Nanobody substitutions against a Sporocytophaga DUF493 protein

The target was a small DUF493 domain-containing protein from Sporocytophaga, possibly one domain of a longer chain.

Target sequence: MEDKKFKGLQERLEKLSWPSIYMFKFIVPTEKEKELVDIFEGRITEKKYSQKGNYVSVTSTFAVESGDSVLHYYKEASKIEGVVAL

The site spanned two helices, several strands and adjoining loops, and the nanobody approached it through CDR2 and CDR3. Numbering is sequential along each chain.

Starting nanobody: QVQLQESGGGLVQPGGSLRLSCAASGRTSGLAIMGWFRQAPGKGREFVASIINRRDITDYTDSVKGRFTISRDNAKNTMYLQMNNLKPEDTATYYCARRELSGFNVFRGDYDHWGQGTQVTVSS

The predicted pose of the binder on its target:
């Protein structure tokens, strides 16, 4: 599951130069915000709530040392129920 | 299958306003992000604005913040881009696009469906 799901991403990341500034953006149900923020250790550059407040879009942009590190963040975020990667 | 059709482009003087529409037809009931992109002659296509249906979370590129407003009308399956205080730099072909958010998509900017484009020209 994880290998197939992330294989294409891994191949694209291997073609980029590292370290690099990478922008992560996810949407989660608002009750899952803390779980997502904890993955990024509070390095949040933007949050936007839906009008009713049921969903939040979280952006974390920072210098990442390798493609493997990017992949790690995607894998951790994918464990959050209801997460959508943007 | 989803089909997208833009309308509302035209010629306008600097400082003027236009409202672009993107009508969607076909299977449009799923969670999706709808976006506007633009492409000026000789340049790459750039992101302008997006909105997530049923969540109404919006995003804008910095150069249009405060001037452009994205919105949608679910009953008409139509997305809008209200463009105010237009500048010559906004001159471009504007495309609407739709990306289904049915799963964990790890590539940003990979939209599933694109319209044909509508021309916006800002000139005195």
């Amino acid at each position: 599951m994880e290998d197939k799901k992330f294989k294409g991403l891994q191949e694209r990341l291997e073609k980029l130069s590292w370290p690099s500034i990478y922008m992560f953006k996810f949407i989660v149900p608002t009750e899952k915000e803390k779980e997502l923020v904890d993955i990024f250790e509070g390095r949040i550059t933007e949050k936007k709530y839906s009008q009713k407040g049921n969903y939040v879009s979280v952006t974390s942009t920072f210098a990442v040392e390798s493609g493997d590190s990017v992949l790690h963040y995607y894998k951790e975020a994918s464990k959050i129920e209801g997460v959508v990667a943007l | 299958q989803v089909q997208l059709q833009e309308s509302g482009g035209g010629l306008v003087q600097p400082g003027g306003s236009l409202r672009l529409s993107c009508a969607a037809s076909g299977r449009t009931s799923g969670l999706a992000i709808m976006g506007w992109f633009r492409q000026a002659p000789g340049k790459g296509r750039e992101f302008v604005a997006s909105i997530i249906n049923r969540r109404d979370i919006t995003d804008y590129t910095d150069s249009v913040k405060g001037r452009f407003t994205i919105s949608r009308d679910n009953a008409k399956n139509t997305m809008y881009l209200q463009m105010n205080n237009l500048k010559p730099e906004d001159t471009a072909t504007y495309y609407c696009a739709r990306r289904e958010l049915s799963g964990f998509n790890v590539f940003r900017g990979d939209y599933d469906h694109w319209g044909q484009g509508t021309q916006v020209t800002v000139s005195s």

All structures and outcomes here came from computation, with no affinity ever measured. Each candidate was made from the best design so far and compared with it. Substitutions always refer to the nanobody.

1. With I57G+D110N, predicted affinity fell. In CDR2, I57 had rested against target S50, Y55 and S57, while D110 in CDR3 had formed a salt bridge with target R12. Glycine removed the first side chain and asparagine neutralized the second. Either could have mattered, but the candidate could not be placed reliably on the target.

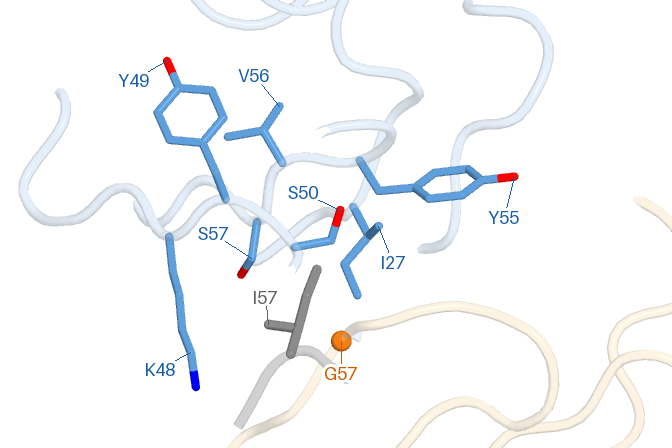
I57G near target S50, Y55 and S57, with the old side chain gray, the new residue orange and target residues blue. Dashes in these pictures mark polar contacts in a single prediction; the text follows the consensus of the predictions, so the two can differ.

2. D59G+N105I had a negative predicted effect. D59 in CDR2 had paired with target K25 and K48, and N105 in CDR3 had only grazed target A85. Glycine gave up the charge pairing, and isoleucine replaced a polar group with a branched hydrophobic one. The modelled complex was too uncertain to show which change mattered.

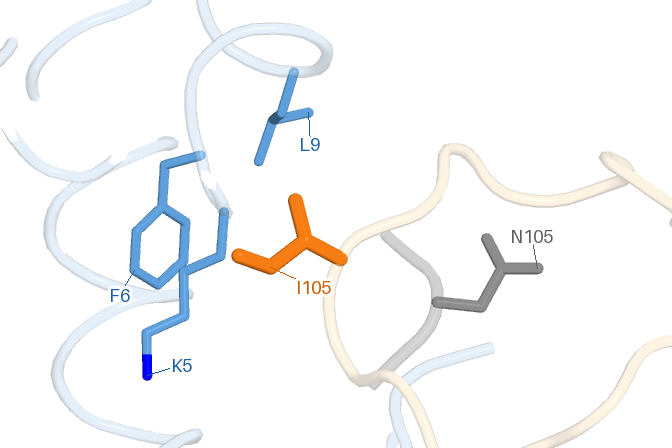
N105I beside target K5, F6 and L9.

3. Predicted affinity also fell for I52W+L101M. Both original residues had made hydrophobic contacts, I52 in CDR2 with target I27 and L101 in CDR3 with target V84. Tryptophan is much bulkier and methionine more flexible, so a poorer fit was plausible, though no dependable binding arrangement emerged to confirm it.

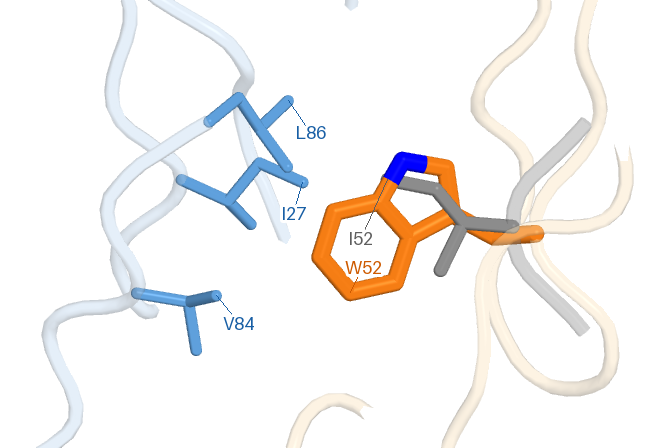
I52W laid onto the earlier design's pose, near target I27, V84 and L86.

4. R99E+L101Y lowered predicted affinity. R99 in CDR3 had donated a hydrogen bond to the backbone of target A85, which glutamate cannot ordinarily do. Tyrosine put a larger ring where leucine had met target V84. The new contacts could not be established, so neither change could be singled out.

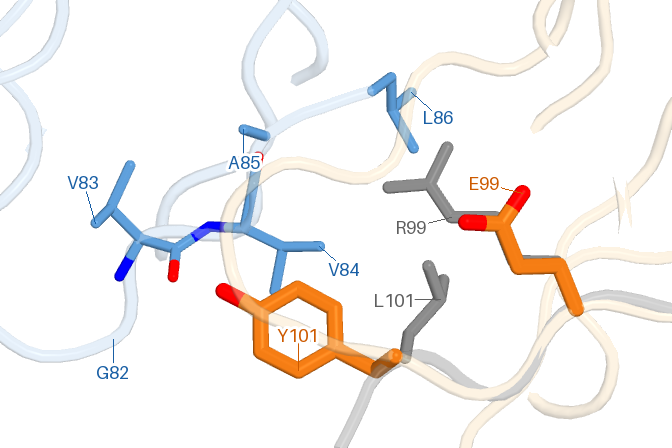
R99E+L101Y laid onto the earlier design's pose, along target G82 to L86.

5. The predicted effect of R55K+R108Y was negative. R55 in CDR2 had lain against target Y55 and hydrogen-bonded to it, and R108 in CDR3 had touched target L86. Lysine kept the charge but not arginine's flat guanidinium group, while tyrosine added a ring. With the candidate's position unresolved, the contacts offered no explanation.

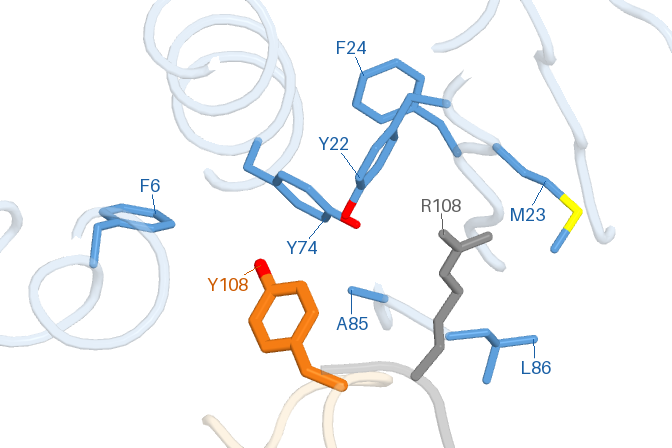
R108Y laid onto the earlier design's pose, near target Y22, M23 and L86.

6. For D59S+R99L, predicted affinity dropped. Serine could not reproduce the salt bridges to target K25 and K48, nor leucine the side-chain hydrogen bond to target A85. Again there was no trustworthy model of the complex, and the starting nanobody remained the best design so far.

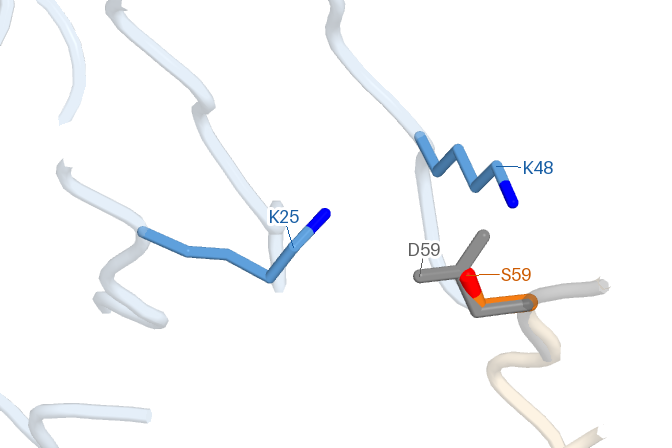
D59S laid onto the earlier design's pose, facing target K25 and K48.

7. R55V+R108L left predicted affinity about unchanged. V55 still touched target Y55, without the hydrogen bond. L108 lay against target L9 and R12 instead of L86, while nanobody F107 lost contact with L9. The two arginines were therefore replaceable in this combination, perhaps because gains and losses balanced. The pair was not kept.

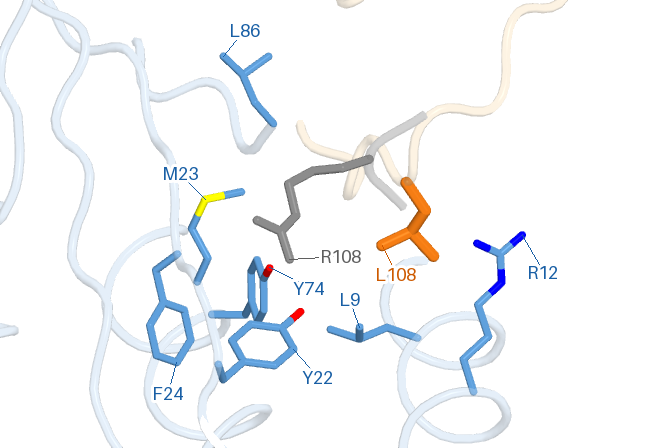
R108L among target L9, R12, Y22 and L86.

8. With R108W+D110E, predicted affinity rose. W108 kept the contact with target L86 and extended it to M23 and K25, and the longer E110 preserved the salt bridge to target R12. Nanobody L31 in CDR1 reached target V84, and N105 reached G8 and R12. Broader packing may have outweighed the loss of three polar links: nanobody R55 to target Y55, D59 to K25, and R99 to A85. Both substitutions were carried forward, their individual shares unknown.

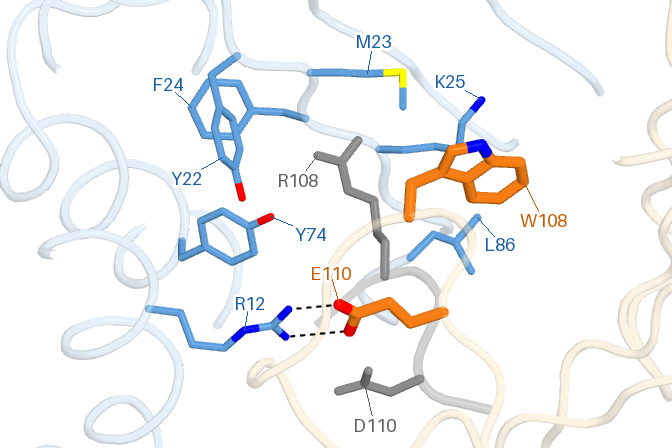
R108W+D110E with target R12, M23, K25 and L86.

9. N105M+V106P had a positive predicted effect. N105 had touched target G8 and hydrogen-bonded with L9 and R12, whereas M105 lay against G8 and L9. V106 had only brushed target R12, but P106 settled against L9 and Y74. Nanobody F107 moved from target L9 and R12 to L86, and W108 exchanged M23 for R12 and L13. Nonpolar side chains seemed to suit this helical surface, and proline may also have stiffened the loop. This became the best design so far.

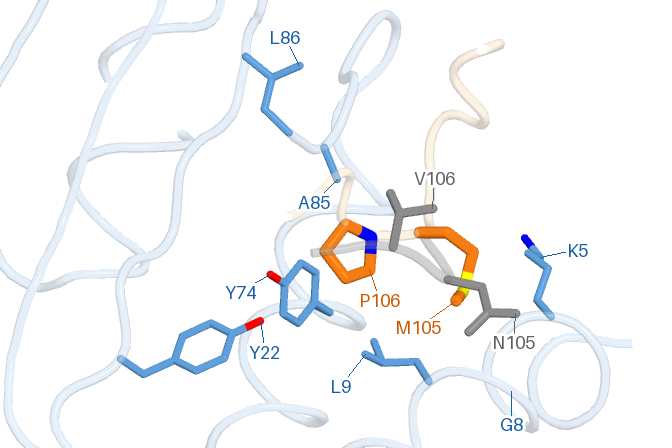
N105M+V106P against target G8, L9 and Y74.

10. Predicted affinity fell sharply with I52R+I57V. I52 had been in contact with target I27 and L86, and I57 with I27, S50, Y55 and S57. Arginine brought a charge to a hydrophobic patch, and valine shortened the side chain facing the strands. Both were possible costs, but no convincing complex was obtained.

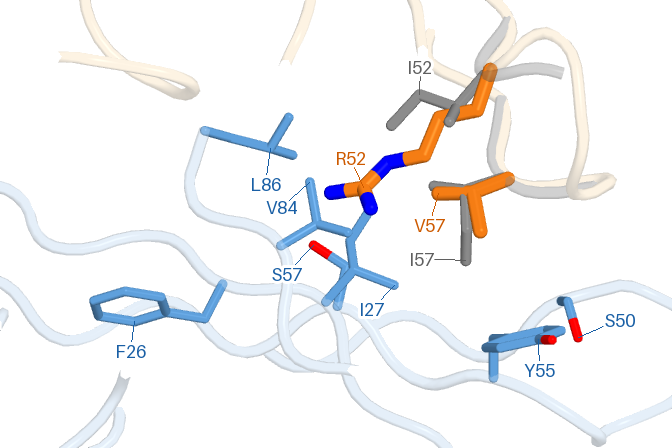
I52R+I57V laid onto the earlier design's pose, near target I27, Y55 and L86.

11. R55Y+I57N had a strongly negative predicted effect. Tyrosine replaced the arginine lying against target Y55, and asparagine put a polar amide where isoleucine had covered target I27 and Y55. The amide may have suited that surface poorly, although the candidate's placement was too doubtful to tell.

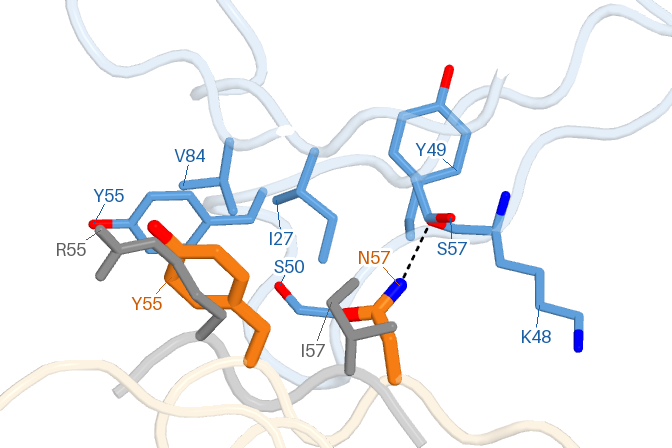
R55Y+I57N near target I27, S50, Y55 and S57.

12. R55I+W108R caused a large fall in predicted affinity. I55 kept the contact with target Y55 and added S50. By this stage W108 had been nestled against target R12, L13 and Y22, with a hydrogen bond to Y22, whereas the restored arginine lay against M23 and L86. Nanobody M105 also lost target L9, and I57 lost I27. Removing the indole was a likely cause, and the return of nanobody R99's bond to target A85 did not compensate.

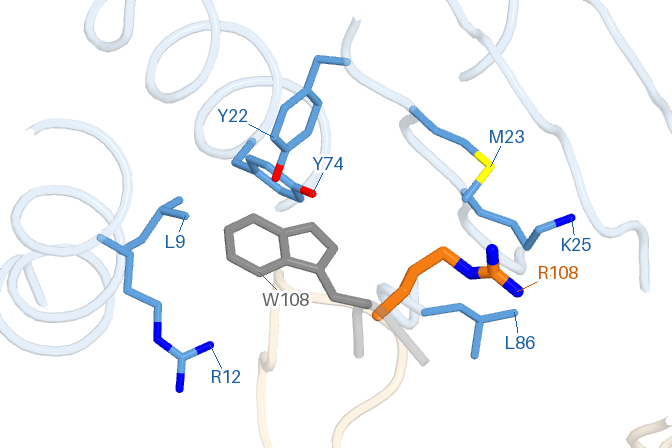
W108R among target R12, Y22, M23 and L86.

13. The predicted effect of D56R+I57T was roughly neutral. D56 in CDR2 had scarcely reached target S50 and Q51, while R56 touched K52, bringing like charges together. T57 retained target I27 but lost S50, Y55 and S57. New hydrogen bonds, from nanobody R55 to the target G82 backbone and between the backbones of nanobody S102 and target A85, may have offset this. A small polar residue at 57 was thus tolerated in this pairing, which was not retained.

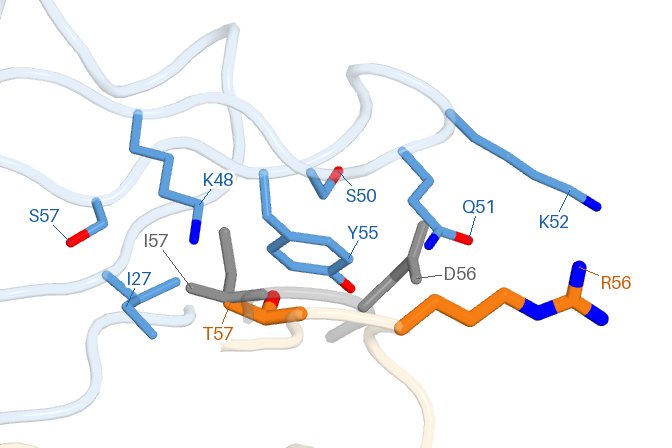
D56R+I57T near target I27, S50, K52 and Y55.

14. With M105I+W108R, predicted affinity fell steeply. I105 left methionine's contacts with target G8 and L9 and only skimmed A85. R108 again lay against target M23 and L86, giving up R12, L13 and Y22. Two large falls now shared W108R, strengthening the inference that tryptophan mattered, though neither isolated it.

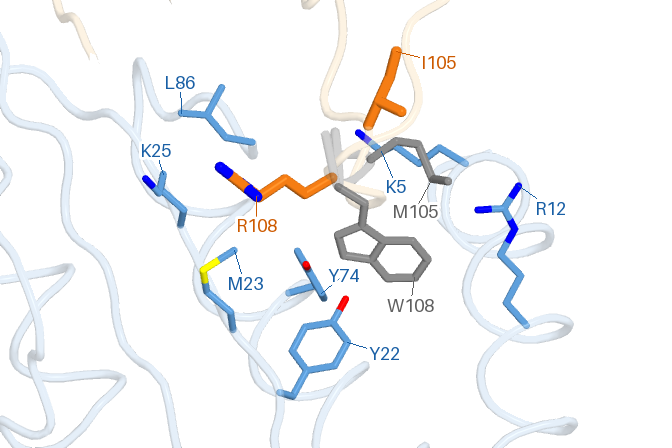
M105I+W108R with target R12, Y22, M23 and L86.

15. The predicted effect of I52T+P106R was large and negative. T52 lost target L86 and hardly met I27, while R106 made only glancing contact with L9, Y74 and L86. The nanobody shifted on the target, and its F104 lost target F6, despite regained polar links to K25 and A85. A long, charged side chain probably fitted poorly where compact proline had sat, though the threonine may also have contributed.

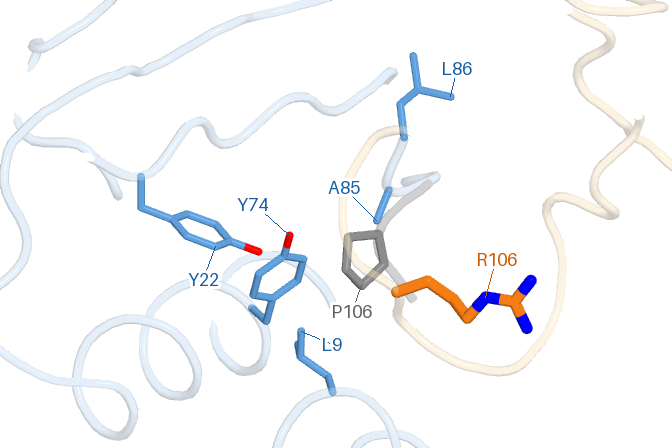
P106R near target L9, Y74 and L86.

16. I57F+G103P raised predicted affinity substantially. F57 kept isoleucine's contacts with target I27, S50, Y55 and S57 and spread onto K48, Y49 and V56. In CDR3, G103 had made no consistent contact, but P103 rested on target S78 and V83. Nanobody S102 gained a backbone hydrogen bond with target A85, and R55 regained its bond to Y55, while I52 lost I27 and L86 and D59 lost its salt bridge to K48. Wider coverage of the strands and a more rigid CDR3 could both have helped. The pair was carried forward.

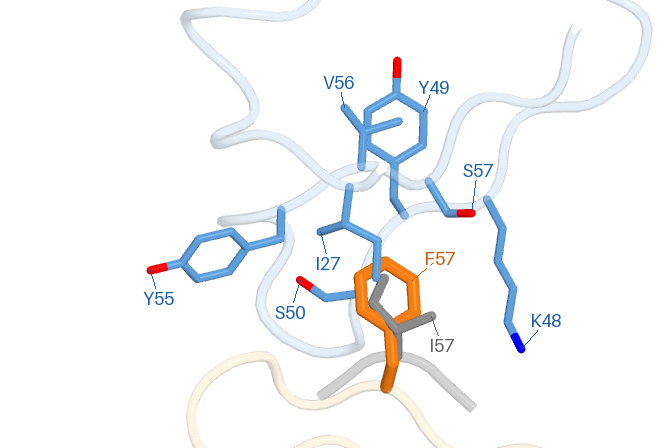
I57F across target I27, K48, Y49, S50, Y55, V56 and S57.

17. Predicted affinity fell with R55F+F104W. F55 touched target I27 and Y55 but could not keep arginine's hydrogen bond. In CDR3, W104 held on to target K5 and F6 but lost S78. Nearby, nanobody M105 lost target R12, P106 lost A85, and F107 lost its backbone hydrogen bond with A85. The larger ring may have displaced the loop, although its effect could not be separated from that of R55F.

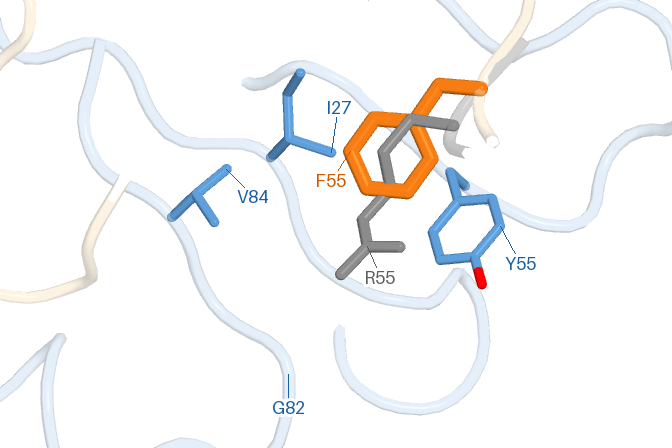
R55F near target I27, Y55, G82 and V84.

The best design overall was candidate 16, carrying I57F+G103P+N105M+V106P+R108W+D110E. Its predicted affinity was far above that of the starting nanobody, and its interface was modelled with confidence.

Final nanobody: QVQLQESGGGLVQPGGSLRLSCAASGRTSGLAIMGWFRQAPGKGREFVASIINRRDFTDYTDSVKGRFTISRDNAKNTMYLQMNNLKPEDTATYYCARRELSPFMPFWGEYDHWGQGTQVTVSS

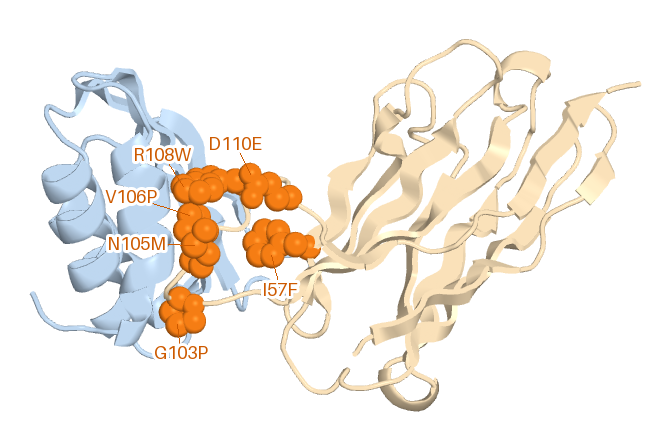
The final complex, with the target pale blue, the nanobody pale orange and side chains that differ from the start as orange spheres.

The predictions favored a largely hydrophobic CDR3 fitted between the target's helices and the strand around A85. That meant compact prolines at nanobody 103 and 106, facing target S78 and V83 and target L9 and Y74 respectively, with phenylalanine at 104 against K5 and F6 and methionine at 105 against L9 and R12. Tryptophan at 108 covered target L9, R12 and Y22 and hydrogen-bonded to Y22, while an acidic residue at 110 paired with R12. Nanobody S102 and F107 bonded to target A85 through their backbones, and L31 and L101 covered target V84.

In CDR2, the predictions favored phenylalanine at 57, spread across target I27 and the strands around Y55. It was flanked by nanobody R55, hydrogen-bonded to target Y55, and T58, bonded through its backbone to K48. The salt bridges of nanobody D59 and the hydrogen bond of R99 were absent from the final interface, although every candidate replacing either residue had lower predicted affinity.

The predictions argued against arginine at nanobody 52 or 106, a return to arginine at 108, glycine, valine or asparagine at 57, isoleucine at 105 and a larger ring at 104. Because every substitution came with a partner, these preferences remained inferences from pairs.